Side-chain edits in a minibinder against molybdopterin synthase

The target was the molybdopterin synthase catalytic subunit of Luteibacter anthropi.

Target sequence: MMEVLFHTPLAVEPMLELHAHPECGGLALFVGTVRDHHEGRQVWRLRYTAYEPVAARVIREVEATTKERFGVPYVRIAHRLGDLIIGDVAIVCVVRAPHRAEAFEACRYAVDAVKHGAPIWKEEFYADGSSAFVEGCCIRDDGHDVPHVSPRHPKHTSHG

Starting binder: LEELKRELRRLAMEYYGAIFEILYNLKEKVKRKMPGSKAGEKILKKIDREFQEVMREMREVRQAIANLQ

The predicted pose of the binder on its target:
Amino acid sequence: MMEVLFHTPLAVEPMLELHAHPECGGLALFVGTVRDHHEGRQVWRLRYTAYEPVAARVIREVEATTKERFGVPYVRIAHRLGDLIIGDVAIVCVVRAPHRAEAFEACRYAVDAVKHGAPIWKEEFYADGSSAFVEGCCIRDDGHDVPHVSPRHPKHTSHG
Amino acid sequence: LEELKRELRRLAMEYYGAIFEILYNLKEKVKRKMPGSKAGEKILKKIDREFQEVMREMREVRQAIANLQ
């Protein structure tokens, strides 16, 4: 039931569980969509690929860790894989919490943790027919008790 | 050429996938056997750092394959 990786379009509304959490007055939602440009280049489409066995486990661990860390009863994360066009939904994170403060904090934490720790790669395709594997948001300054790396901003510039 | 790229992508995923499995399973074992330990936390941080390096290497390899002519 708890699928986290989807090769089909993500459905946001069912993930909200609007009527299932009567003790929660806070709902935080993050939706990552495909943009039409990156660093001045016109993006035609994206492709997300993953090492799915580990990516799924990482996402589920982030859901569980976020619930425990912030004391919230509901955290749901879904990531789209495959070919996406402009405006498509790539990632959804929903947090239901008693109040808005922990809902927003938990949602931001969860999204950052997935983008940092899940083996998911983004390939941008440009109008000229070329493509590039680009980084998502992989720089974090959290540096706390989360079981993930908080490296010194390692800009690797190795050339072949 | 497209057949070669497809094979290289498959081999890269197979190789790096095995490394991700090893690192993730090792991290889980350390969590189970050394909960709350200061030594365990240091080991977990090293495993996480290696995981990130492998992700970066995979991205670079995938880019090089995509750039083949």

All structures and outcomes were computational predictions, not laboratory measurements.

Round 1 changed Q to E at binder position 63, in helix 2. Q63 had hydrogen-bonded to the backbone of target S131 and F133 and touched A132. Once the edit was made, the predicted interaction was undermined, and the starting design was kept. E63 retained only the F133 bond, perhaps because a carboxylate, unlike an amide, cannot donate hydrogen bonds.

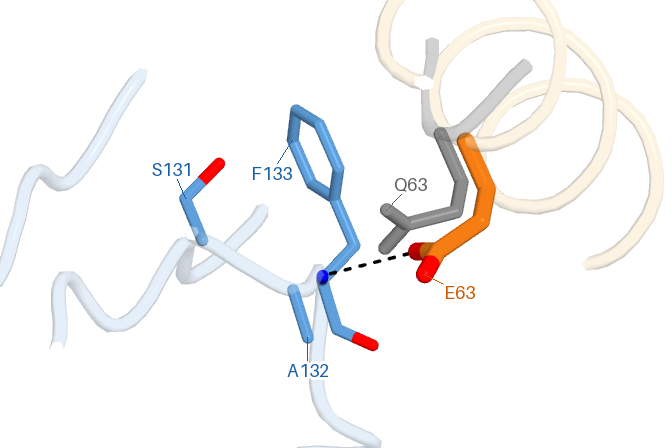
Q to E at position 63 near target S131, A132 and F133, with the old side chain gray, the new one orange and target residues blue. The close-ups each come from a single predicted structure, whose polar contacts are dashed; the text goes by what most predictions agree on, which may be fewer bonds.

Round 2 changed E to Q at position 21, in helix 1. E21 had hydrogen-bonded to target Y51, touched V54 and formed a salt bridge with R57. In the predictions, the edit appeared to compromise binding severely and was discarded. Q21 kept only the V54 contact, suggesting that the negative charge anchored this helix.

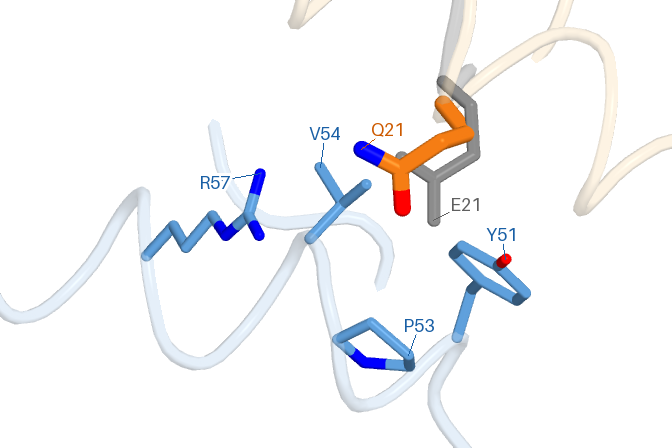
E to Q at position 21, near target Y51, V54 and R57.

Round 3 changed R to F at position 59, in helix 2. R59 had lain against target F133 and formed a salt bridge with E135. The variant looked like a far worse predicted binder than the best design so far and was dropped. F59 additionally reached target W121 and V134, but this apparently could not offset losing the salt bridge and the backbone hydrogen bond between binder M55 and W121.

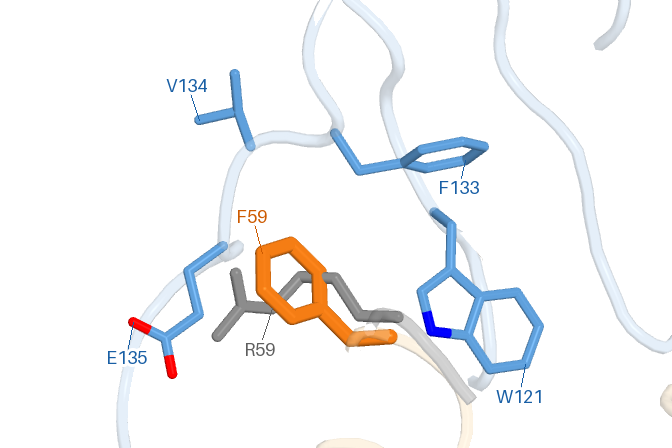
R to F at position 59, near target W121, F133, V134 and E135.

Round 4 changed M to L at position 55, in helix 2. M55 had rested on target A118 and P119, besides its backbone bond with W121. The edit probably impaired binding, by prediction, and was not kept. L55 touched target P119, W121 and C138 but lost A118 and the bond, so flexible methionine may have fitted better than branched leucine.

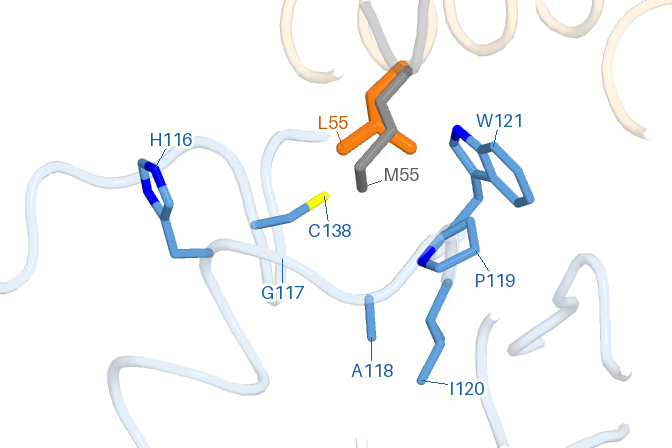
M to L at position 55, near target A118, P119, W121 and C138.

Round 5 changed D to A at position 48, in helix 2, where D48 had only grazed target H148. With this edit, the predicted interaction was strengthened, and the variant became the best design so far. A48 made no lasting contact, while binder K27 gained a salt bridge with target E61 and binder N25 lost its bond to R57. The benefit may have been indirect, since alanine favors helices more than aspartate does.

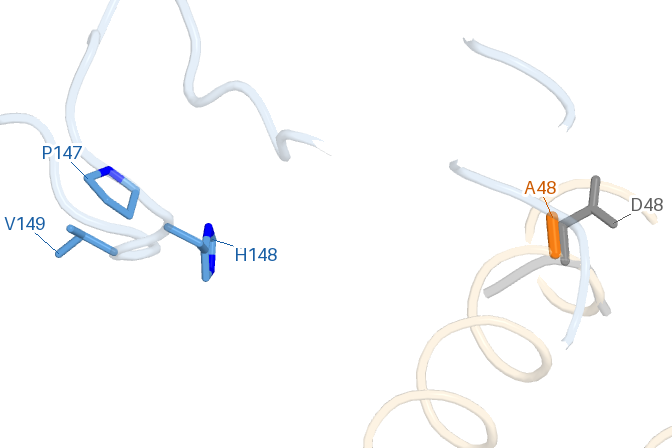
D to A at position 48, near target P147, H148 and V149.

Round 6 changed K to L at position 31, F to W at position 51 and R to F at position 62. K31, in helix 1, had formed a salt bridge with target E61. In helix 2, F51 had touched target V54 and P119, while R62 had hydrogen-bonded to T49 and touched F133. The edits appeared to boost modelled binding and were carried forward. The binder shifted, with L31 mostly clear of the target and F62 against target W121 and F133. W51 met target V54, V58 and P147 and hydrogen-bonded to the G117 backbone. Better nonpolar packing plausibly helped, but no single edit could be credited.

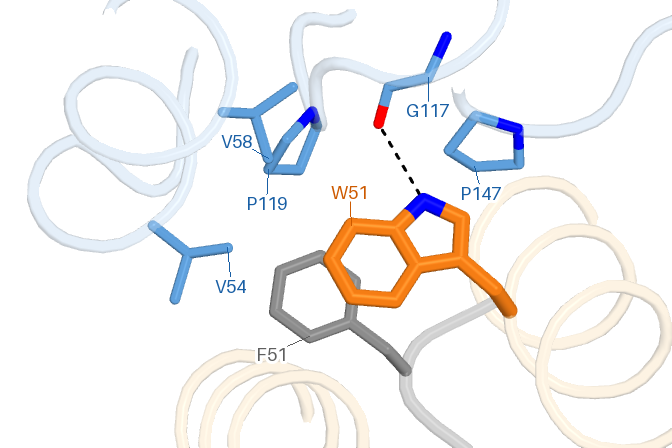
F to W at position 51, near target V54, V58, G117 and P147.

Round 7 changed F to L at position 62, which had rested on target W121 and F133. The variant looked like a better predicted binder and replaced the best design so far. L62 kept the same partners, so the contacts did not explain the gain, although the smaller side chain may have fitted more easily against these rings.

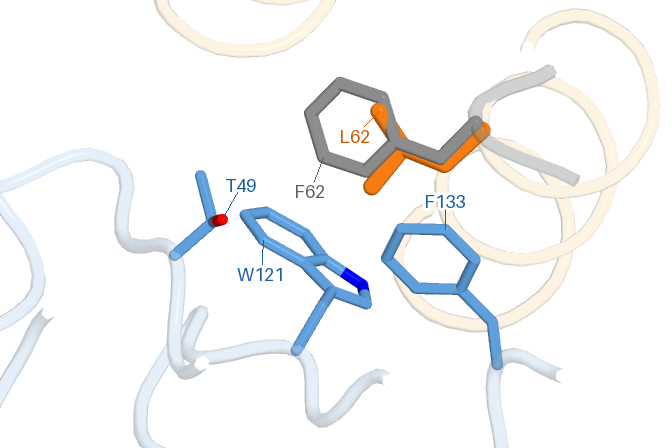
F to L at position 62, near target W121 and F133.

Round 8 changed K to P at position 27, L to F at position 62 and Q to M at position 63. K27 had paired with target E61, L62 had touched W121 and F133, and Q63 had bonded to the S131 and F133 backbone. Together the edits probably impaired predicted binding greatly, and they were dropped. The binder could not be placed reliably. F62 had been accommodated earlier, making proline in helix 1 and the lost amide likelier causes.

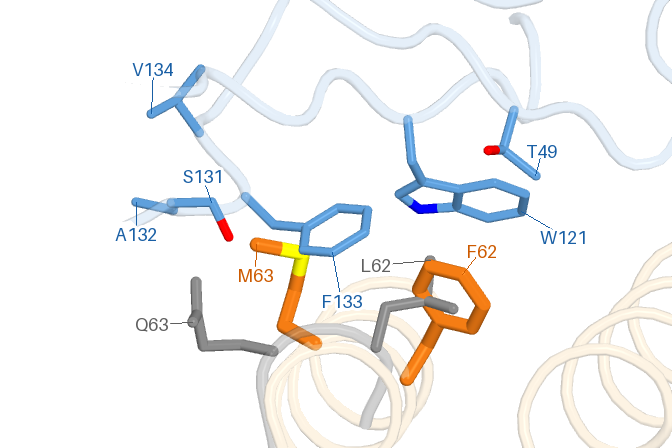
Q to M at position 63 and L to F at position 62, overlaid on the earlier design's pose near target W121, S131 and F133.

Round 9 changed K to L at position 45, I to Q at position 47 and R to W at position 49, all helix 2 sites without persistent target contacts. After these edits, the predicted interaction was roughly preserved, and the best design so far stood. Although the binder moved, the new residues also stayed off the target, which may explain the tolerance.

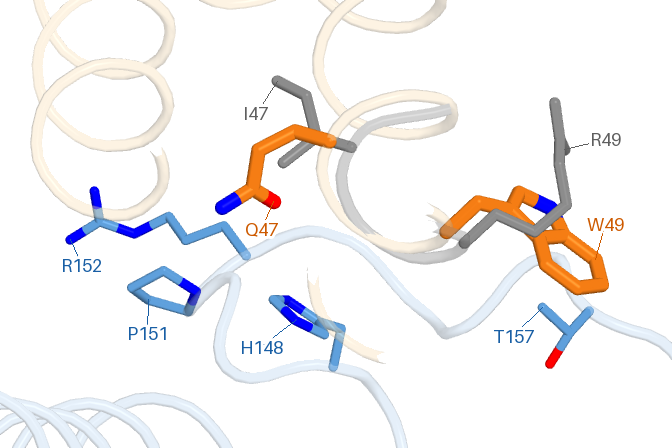
R to W at position 49 and I to Q at position 47, with target H148, P151 and R152.

Round 10 changed L to P at position 62, the site against target W121 and F133. In the model, the edit appeared to compromise binding heavily and was discarded. P62 touched the same residues, but the binder shifted and its E21 lost the hydrogen bond to target Y51. Proline, lacking a backbone NH, probably distorted helix 2.

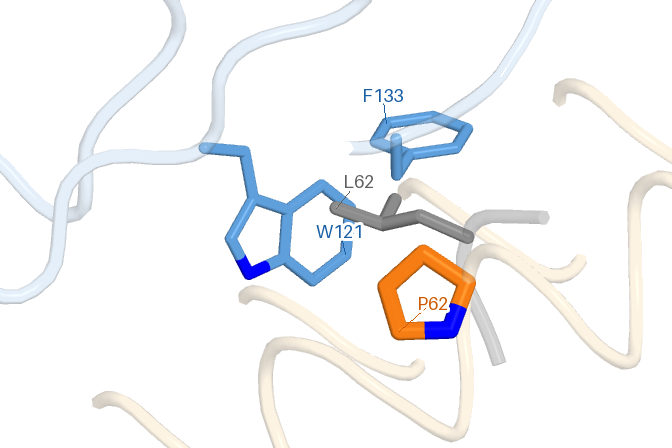
L to P at position 62, near target W121 and F133.

Round 11 changed F to L at position 20, in helix 1. F20 had touched target V54, P119 and W121. The variant looked like neither a better nor a worse predicted binder than the best design so far, which was retained. L20 touched only P119, while binder N25 regained its bond to target R57, possibly compensating.

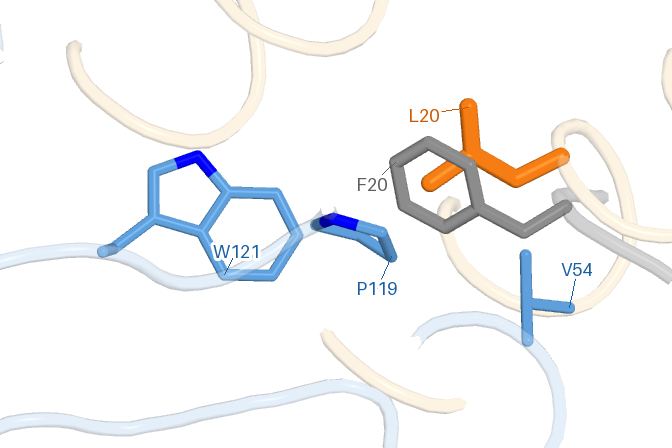
F to L at position 20, near target V54, P119 and W121.

Round 12 changed G to N at position 17, E to W at position 41 and M to W at position 58. G17, in helix 1, had brushed target Y51. In helix 2, E41 had made no regular contact and M58 had rested on target W121. The edits probably impaired modelled binding severely and were not kept. No dependable binding arrangement emerged. Larger side chains at 17 or 58 may have crowded the interface, though neither was tested alone.

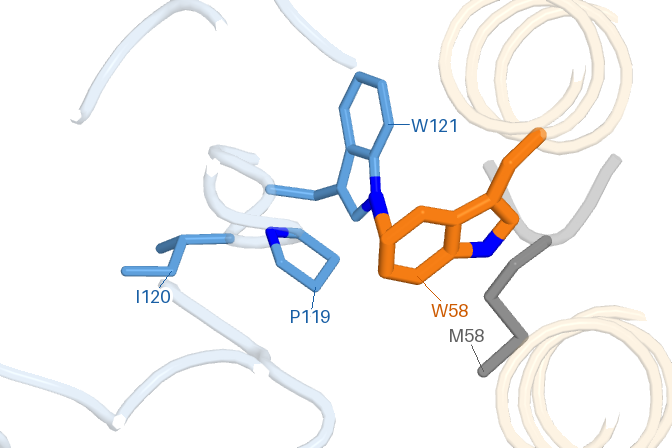
M to W at position 58, near target P119, I120 and W121.

Round 13 changed W to E at position 51. W51 had touched target V54 and V58 and bonded to the G117 backbone. Once this edit was made, the predicted interaction was greatly undermined, and the variant was dropped. E51 made no lasting contact, the binder shifted, and its K27 lost the salt bridge to target E61. A charged side chain was probably ill suited to this nonpolar patch.

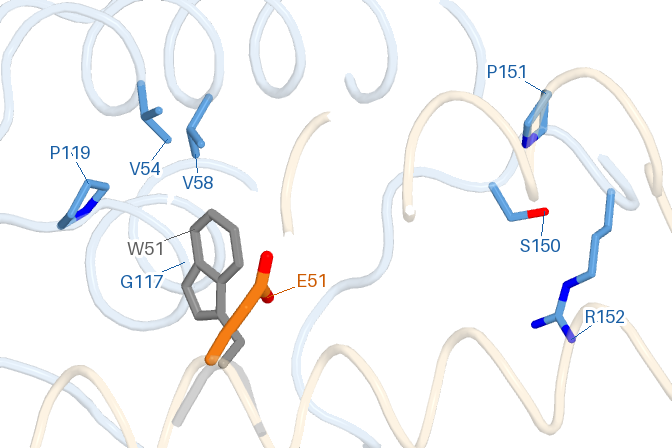
W to E at position 51, near target V54, V58 and G117.

Round 14 changed L to I at position 44, a helix 2 site without sustained target contact. The edit appeared neutral in the predictions and was not adopted. I44 only skimmed target S150, which binder K27 now also touched. A conservative swap at the periphery presumably mattered little.

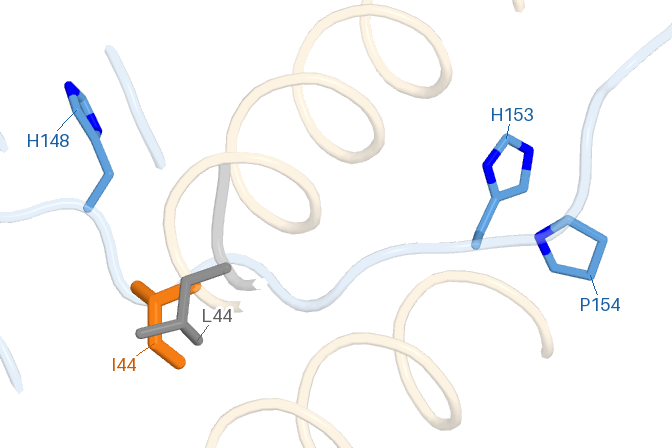
L to I at position 44, with target H148, H153 and P154.

Round 15 changed M to P at position 55, M to I at position 58 and A to P at position 66. M55 had touched target A118, P119 and W121, M58 had touched W121, and A66 had grazed E123, S131 and F133. The variant looked like a far worse predicted binder and was discarded. Its placement was uncertain, plausibly because the prolines disrupted helix 2, although the edits were not separated.

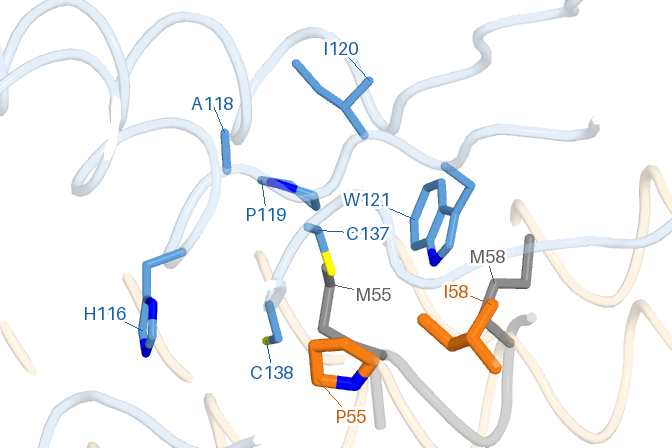
M to P at position 55 and M to I at position 58, near target A118, P119 and W121.

Round 16 changed W to T at position 51, E to K at position 53 and V to A at position 54. Of these binder residues, only W51 had steadily engaged the target, at V54, V58 and G117. The edits probably impaired binding, by prediction, and were dropped. The binder shifted, T51 merely brushed target G117, and K53 and A54 stayed clear. Losing tryptophan was the likeliest cause, consistent with round 13.

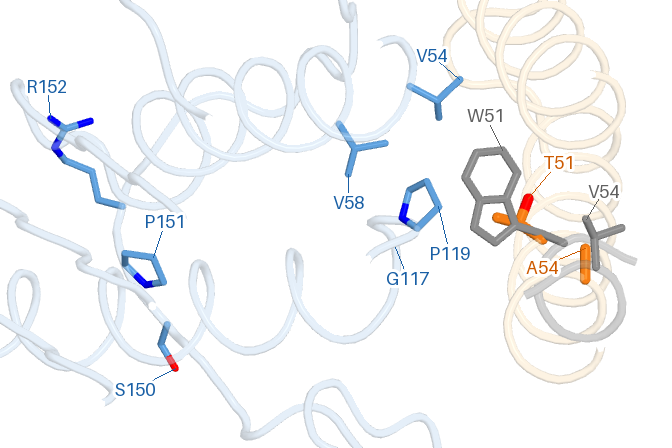
W to T at position 51 and V to A at position 54, with target V54, V58 and G117.

The best design overall came from round 7 and carried L31, A48, W51 and L62. It was predicted to bind far better than the start, with a confidently modelled interface.

Final binder: LEELKRELRRLAMEYYGAIFEILYNLKEKVLRKMPGSKAGEKILKKIAREWQEVMREMREVLQAIANLQ

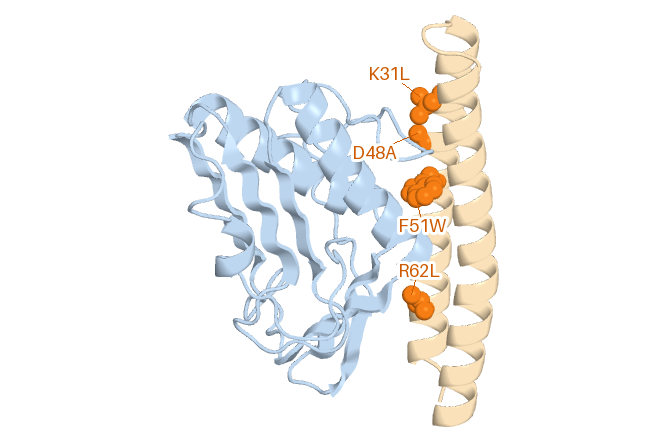
The final complex, with the target pale blue, the binder pale orange and side chains that differ from the start as orange spheres.

The predictions favored a nonpolar center held by specific polar contacts. They preferred tryptophan at binder position 51, against target V54, V58 and G117, methionine at 55, over A118, P119 and W121, and leucine at 62, against W121 and F133. Around these, they favored glutamate at 21 for target Y51 and R57, glutamine at 63 for the S131 and F133 backbone, and arginine over phenylalanine at 59. Alanine was preferred to aspartate at 48, while position 20 accepted phenylalanine or leucine. The predictions argued against prolines within the helices, charged or small residues at 51, removing the charge at 21 and, less certainly, added bulk at 17 or 58.